# Shaping a minibinder for single-stranded DNA-binding protein

The target, single-stranded DNA-binding protein from Gammaproteobacteria: MSNDLNRCEFIGRLGADPDLNFTAKGVAVARFSLAVNKRWKDRGSGVQQEDTQWIRIVAFRGLAEVCGQYLSRGSRIFIAGEMKNRTFQDGERERRVTEIIAQEMLMLDSRGSRSATPDTSSPHRSWGQMHPAYKKD

The starting minibinder, 65 residues long: PRELDEAEIERARRDVVREMRRAGEELTAANFQAAAKAKYRASSSNRSLRLIVLRFLDYLRRQAQ

Predicted starting complex, target first:
């Protein structure tokens, strides 16, 4: 029997620098949160509304190293990965945490000037500043 | 905390390795990260600290060739 599909995709900005750590075996692990925004105008008032979802991302191995090397607070990226629910005991209560195990990452604002502003984009293919091993068209 | 340049990052990587060897510590990524944090967390940006640790991984890979 084939495995079932578990795939999530997000575009957002990092809320803080990645937290880069290593297992005892030397495997890199990068953790960060993405802010995924939705904006619309309220039909009645005409006032702009905003909702932000915070997505916990975990990357491993080479992808974690790339994330640690190139990402910082405010970086805009595409992430695809697998949703993972974990449970653990916190005193008397069972707690649940949802994380996305990253499988793919693409930087969406890779020009140097983007470090000072959220989005000054030109087509990212022409930038040439992304790490070659993880660059996508 | 300030951003370190490439030469400063490489020097920091060498200095931490040297100190770990003098102390008899095993040169693992986890041990290196702990030592680098102890030495540079107050004086270096989080990004510079990440780059120091990633430079150590490159160093280990060259040693294992």
């Amino acid at each position: 029997m084939s495995n079932d599909l578990n795939r999530c995709e997000f575009i957002g900005r990092l809320g803080a620098d990645p937290d880069l750590n290593f297992t005892a075996k030397g495997v890199a692990v990068a953790r960060f949160s993405l802010a995924v925004n939705k904006r619309w105008k309220d039909r009645g008032s005409g006032v702009q509304q905003e909702d932000t979802q915070w997505i916990r991302i975990v990357a491993f191995r080479g992808l974690a190293e790339v994330c640690g090397q190139y990402l910082s607070r405010g970086s805009r990226i595409f992430i695809a990965g697998e949703m993972k629910n974990r449970t653990f005991q916190d005193g008397e209560r069972e707690r649940r945490v949802t994380e996305i195990i990253a499988q793919e990452m693409l930087m969406l604002d890779s020009r140097g000037s983007r470090s000072a502003t959220p989005d000054t984009s030109s087509p990212h293919r022409s930038w040439g500043q992304m790490h070659p091993a993880y660059k996508k068209d | 905390p300030r951003e370190l340049d490439e030469a400063e990052i490489e020097r920091a990587r060498r200095d931490v390795v040297r100190e770990m060897r003098r102390a008899g510590e095993e040169l693992t990524a986890a041990n290196f990260q702990a030592a680098a944090k102890a030495k540079y967390r107050a004086s270096s940006s989080n990004r510079s600290l990440r780059l120091i640790v990633l430079r150590f991984l490159d160093y280990l890979r060259r040693q294992a060739q």

The target site combines strand residues such as L20 and F22, helix residues E65, G68 and Q69, and loop residues including D17 and P18. The binder meets it with its second and third helices. All structures and binding effects here are computed and would need testing in the laboratory.

Each step mutates the binder, starting from the template (the best design so far), and is compared with that template.

## The two contact helices

Q: Binder L54 rests against target L20, E65 and Q69, and binder L57 against F22 and E65. What does L54M + L57K do?

A: Predicted binding is much weaker, and the template stays. No reliable bound arrangement emerges. Methionine's flexibility or lysine's charge may suit this partly nonpolar surface poorly, but their effects cannot be separated.

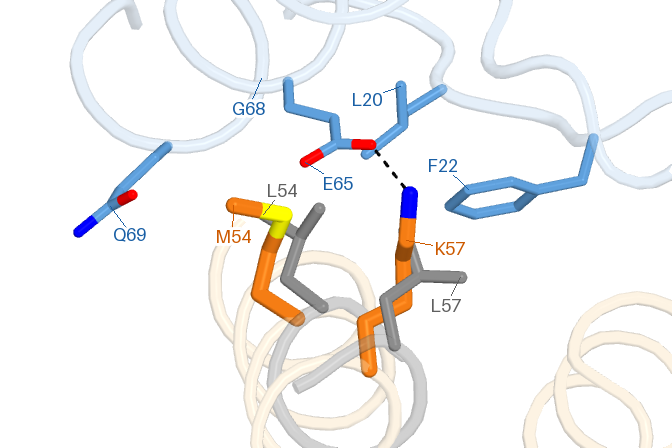
L54M + L57K near target L20, F22, E65, G68 and Q69, with old side chains gray, new ones orange and target residues blue. Throughout, dashed lines are the polar contacts of just the one model drawn; the discussion ignores those that don't recur across predictions.

Q: A29, in the binder's second helix, touches target F22. How does A29P fare?

A: The predicted effect is positive, and A29P enters the template. Proline keeps F22 and adds target G26, while binder R50 gains packing against D17. Proline is often tolerated near the start of a helix, and its compact ring probably fits this spot.

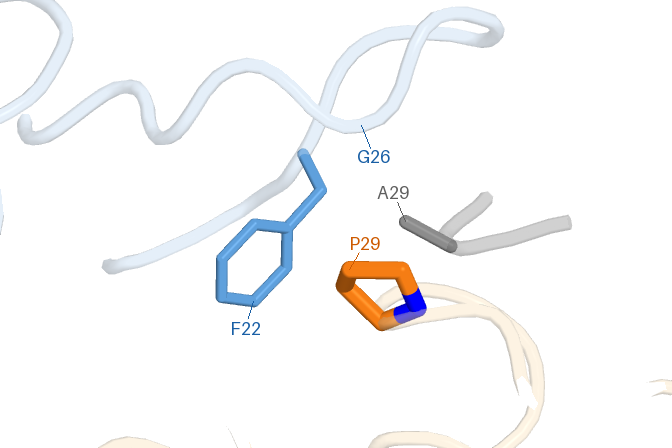
A29P beside target F22 and G26.

Q: Binder loop residue D5 has no lasting target contact, while L54 lies against L20, E65 and Q69. What follows from D5E + L54Y?

A: Predicted affinity falls sharply, so both are dropped. The binder cannot be placed with confidence. The bulky tyrosine is the likelier cause, given its place in the interface.

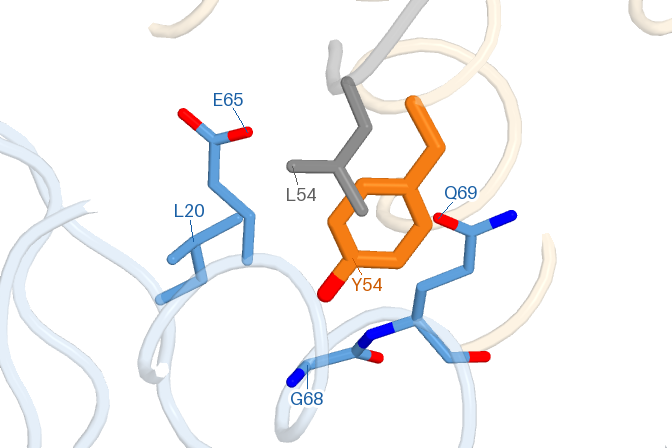
L54Y with target L20, E65, G68 and Q69.

Q: Binder L4 is a loop residue without a regular target partner, and R61 in the third helix forms a salt bridge with target E65. What about L4G + R61N?

A: The pair is strongly disfavored by the calculation and is discarded. The binding geometry becomes uncertain. Short, neutral asparagine cannot replace the salt bridge, though losing L4 could also unsettle the binder's fold.

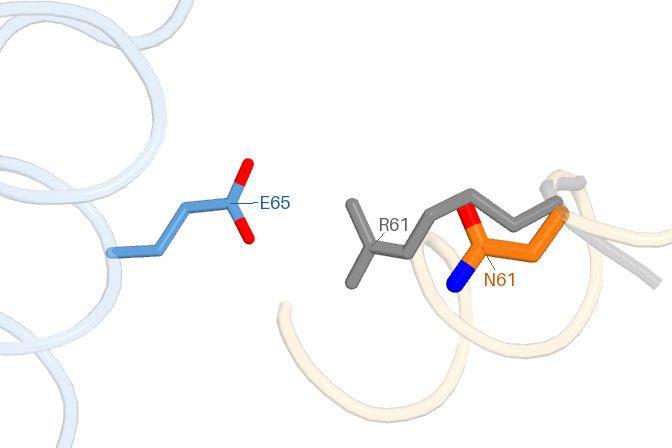
R61N near target E65, with the variant laid onto the earlier pose.

Q: L4E + P29I changes that same loop leucine and the proline touching target F22 and G26. Which way does the prediction move?

A: The modelled interaction gets much weaker, and neither is kept. The binder shifts: I29 touches only F22, binder Q33 loses its packing there, and E4 finds no partner. Branched isoleucine may fit less well than proline, but L4E could contribute.

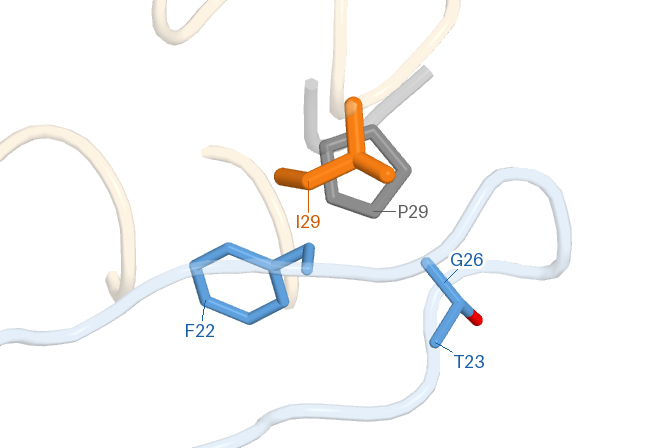
P29I with target F22, T23 and G26.

## Around the target's F22

Q: Binder A30 in the second helix only grazes target F22, while V53 in the third sits against it. What does A30Q + V53G bring?

A: Predicted binding is stronger, and both join the template. Q30 hydrogen-bonds to the F22 backbone and reaches A24, while G53 hardly meets F22. The binder shifts, bringing its N46 to target D17, L54 to F22 and L57 to G26. Packing of P29 with G26, Q33 with F22 and R50 with D17 is lost. Glutamine's reach and the room left by glycine may both help.

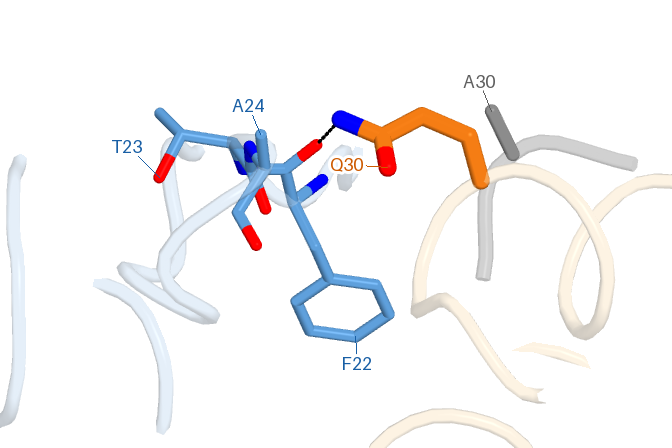
A30Q beside target F22, T23 and A24.

Q: Binder L57 now spans target F22, G26 and E65. What happens with L57G?

A: The predicted effect is strongly negative, and leucine stays. No dependable complex is modelled. Glycine removes the side chain's packing and may also loosen the helix.

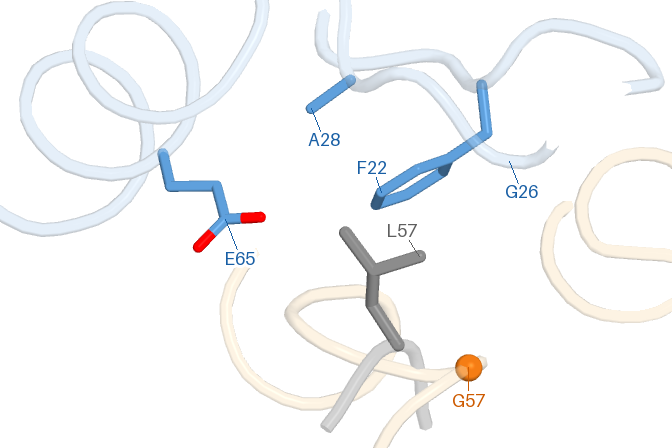
L57G with target F22, G26, A28 and E65.

Q: Binder loop residue E25 holds no steady contact, while Q30 bonds to the target's F22 backbone and touches A24. How does E25I + Q30A compare?

A: Predicted affinity falls, leaving the template unchanged. Neither new residue engages the target. This suggests that glutamine's contacts are useful, although E25I prevents a clean test.

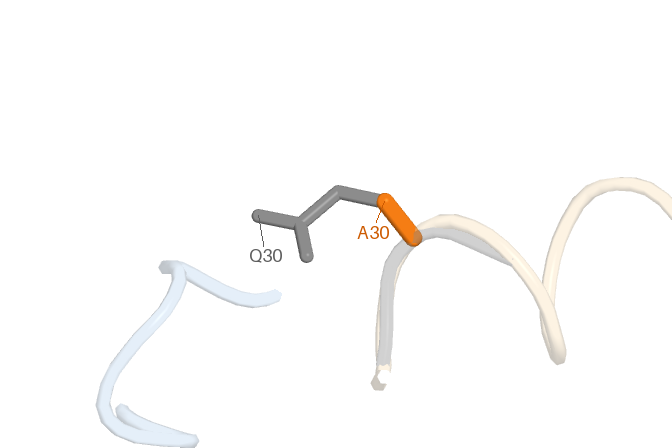
Q30A, with the old binder laid onto the new pose and no target residue close enough to draw.

Q: Binder L54 now touches target L20, F22, E65 and Q69. What is the effect of L54P?

A: The calculation heavily disfavors it, so L54 remains. The model finds no convincing placement. Within a helix, proline breaks backbone hydrogen bonding, and it also lacks leucine's reach.

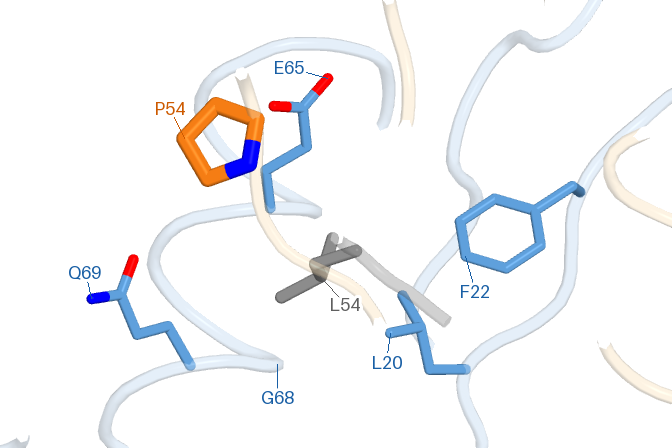
L54P laid onto the earlier pose, with target L20, F22, E65, G68 and Q69.

Q: Binder Q33 hydrogen-bonds to the backbone of target L20, and R62 in the third helix has no stable partner on the target. What does Q33Y + R62A do?

A: The modelled interaction gets stronger, and this becomes the template. Y33 trades the hydrogen bond for packing against F22, and A62 stays out of contact. Binder P29 regains G26 as L57 loses it. Contact between the aromatic rings is a plausible reason, though R62A may share the credit.

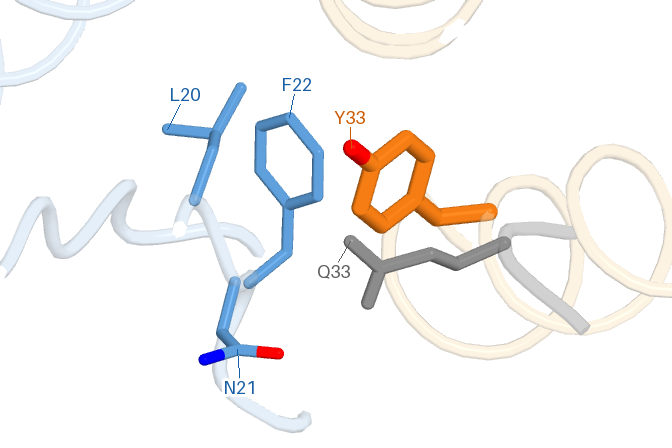
Q33Y with target L20, N21 and F22.

## The binder's first helix and the rim of the site

Q: Neither binder D5, in a loop, nor V17, in the first helix, consistently touches the target. What comes of D5S + V17I?

A: Predicted binding is about the same, and the template is retained. Both new residues also stay clear of the target, which probably explains the lack of effect.

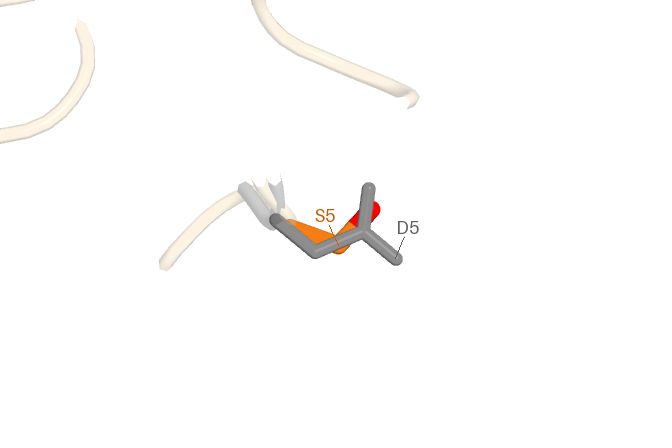
D5S, with no target residue close enough to draw.

Q: Binder loop residue T28 brushes target A24, and N46 in the third helix lies against target D17. What about T28I + N46M?

A: Predicted affinity drops steeply, and both are set aside. I28 still only brushes A24, and M46 loses D17. Binder R50 forms a salt bridge with D17 but gives up P18. Polar asparagine may suit this acidic spot better, yet the contacts do not fully explain so large a loss.

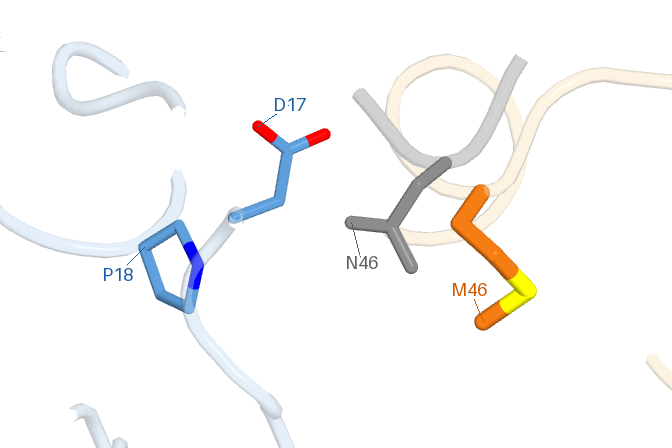
N46M near target D17 and P18.

## Across the interface

Q: In the current template, binder Q30 touches target T23 and A24, and L57 touches F22 and E65. How does Q30E + L57Y fare?

A: Predicted binding is far weaker, so neither carries forward. The binder's position is left unresolved. Tyrosine may crowd the space leucine fills, or glutamate may bring a charge with no partner.

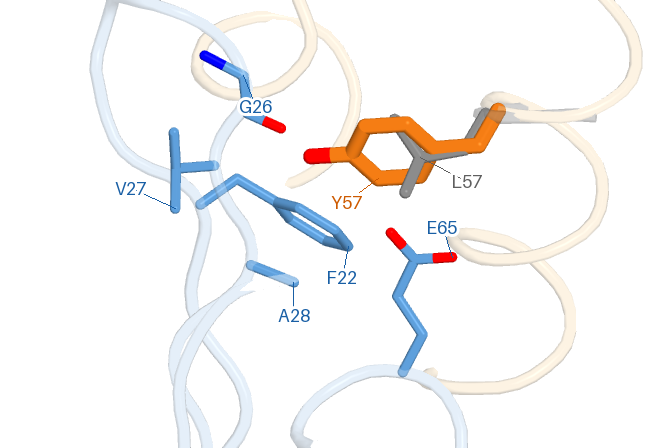
L57Y laid onto the earlier pose, with target F22, G26, V27, A28 and E65.

Q: Binder R47, in the third helix, hydrogen-bonds to the target's Q69 backbone near the like-charged R114, and G53 just skims F22. What does R47Q + G53F do?

A: The predicted effect is very negative, and the template holds. No trustworthy docking results. Any relief of charge repulsion may be outweighed by losing arginine's hydrogen bond or forcing a large ring in beside F22.

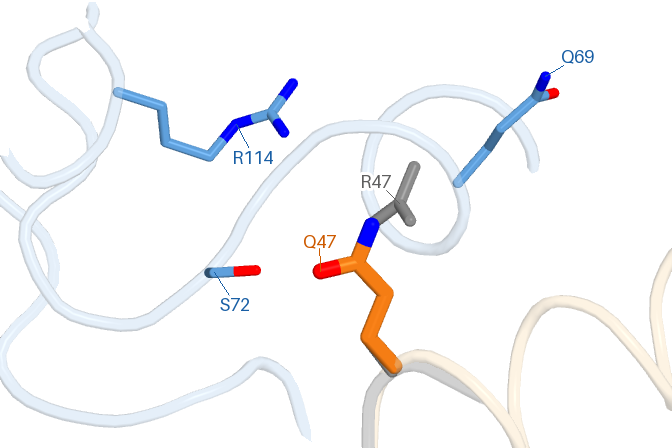
R47Q laid onto the earlier pose, with target Q69, S72 and R114.

Q: Binder L54 is surrounded by target L20, F22, E65, G68 and Q69. What happens with L54H?

A: The modelled interaction gets far weaker, and leucine is kept. The complex has no well-defined arrangement. A flat, polar ring probably fits this hollow poorly. Together with the variants carrying methionine, tyrosine and proline, this suggests that leucine's shape matters as well as its hydrophobicity.

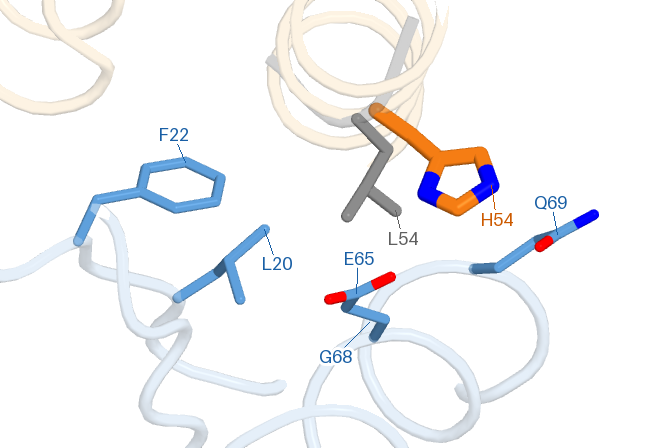
L54H laid onto the earlier pose, with target L20, F22, E65, G68 and Q69.

Q: Binder Y33 leans on target F22. What does removing its hydroxyl with Y33F do?

A: Predicted affinity is essentially unchanged, and Y33 stays. Phenylalanine keeps F22 and also touches N21, so the hydroxyl appears dispensable.

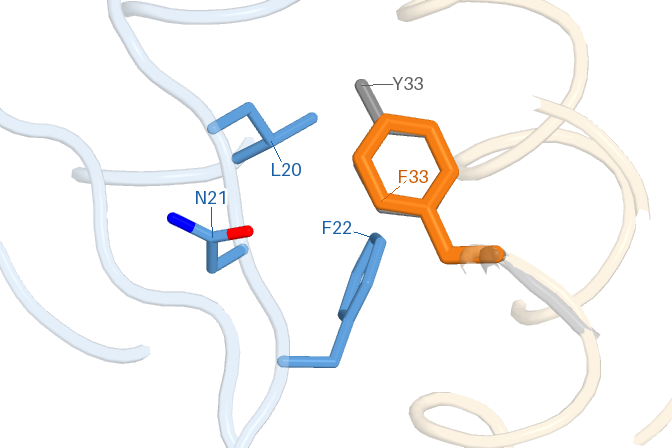
Y33F beside target L20, N21 and F22.

## What this target wants

The best design carries A29P + A30Q + Q33Y + V53G + R62A. Its interface is confidently modelled, and its predicted binding is much stronger than the starting design's.

Its sequence: PRELDEAEIERARRDVVREMRRAGEELTPQNFYAAAKAKYRASSSNRSLRLIGLRFLDYLRAQAQ

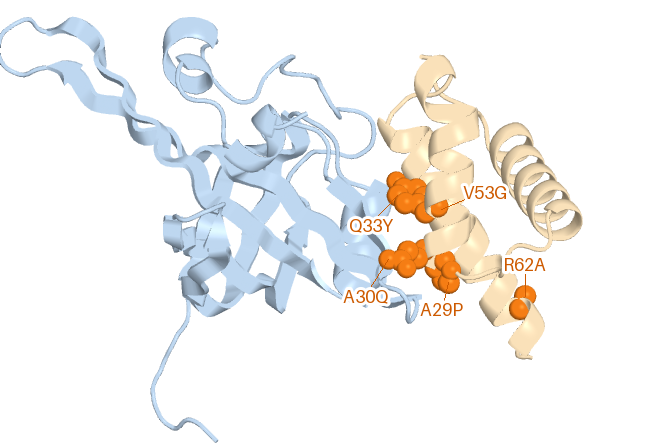
The final complex, with the target pale blue, the binder pale orange and side chains that differ from the start as orange spheres.

The predictions favor surrounding target F22 with binder P29, an aromatic ring at 33, and leucines at 54 and 57. L54 also reaches target L20 and the helix bearing E65, G68 and Q69. Glutamine at 30 is favored beside target T23 and A24, and it arrived together with glycine at 53.

Around this core, the favored design keeps binder N46 against target D17, L51 against Q69, and R61 in a salt bridge with E65. Its R47 and R50 hydrogen-bond to the target backbone at Q69, G68 and L71. R50 and L51 were never varied, and N46, R47 and R61 changed only alongside other mutations.

The calculations most clearly argue against proline or histidine at binder position 54 and glycine at 57. With less certainty, they disfavor large aromatic rings at 53, 54 or 57, new charges at 30 or 57, and removing the arginines at 47 or 61.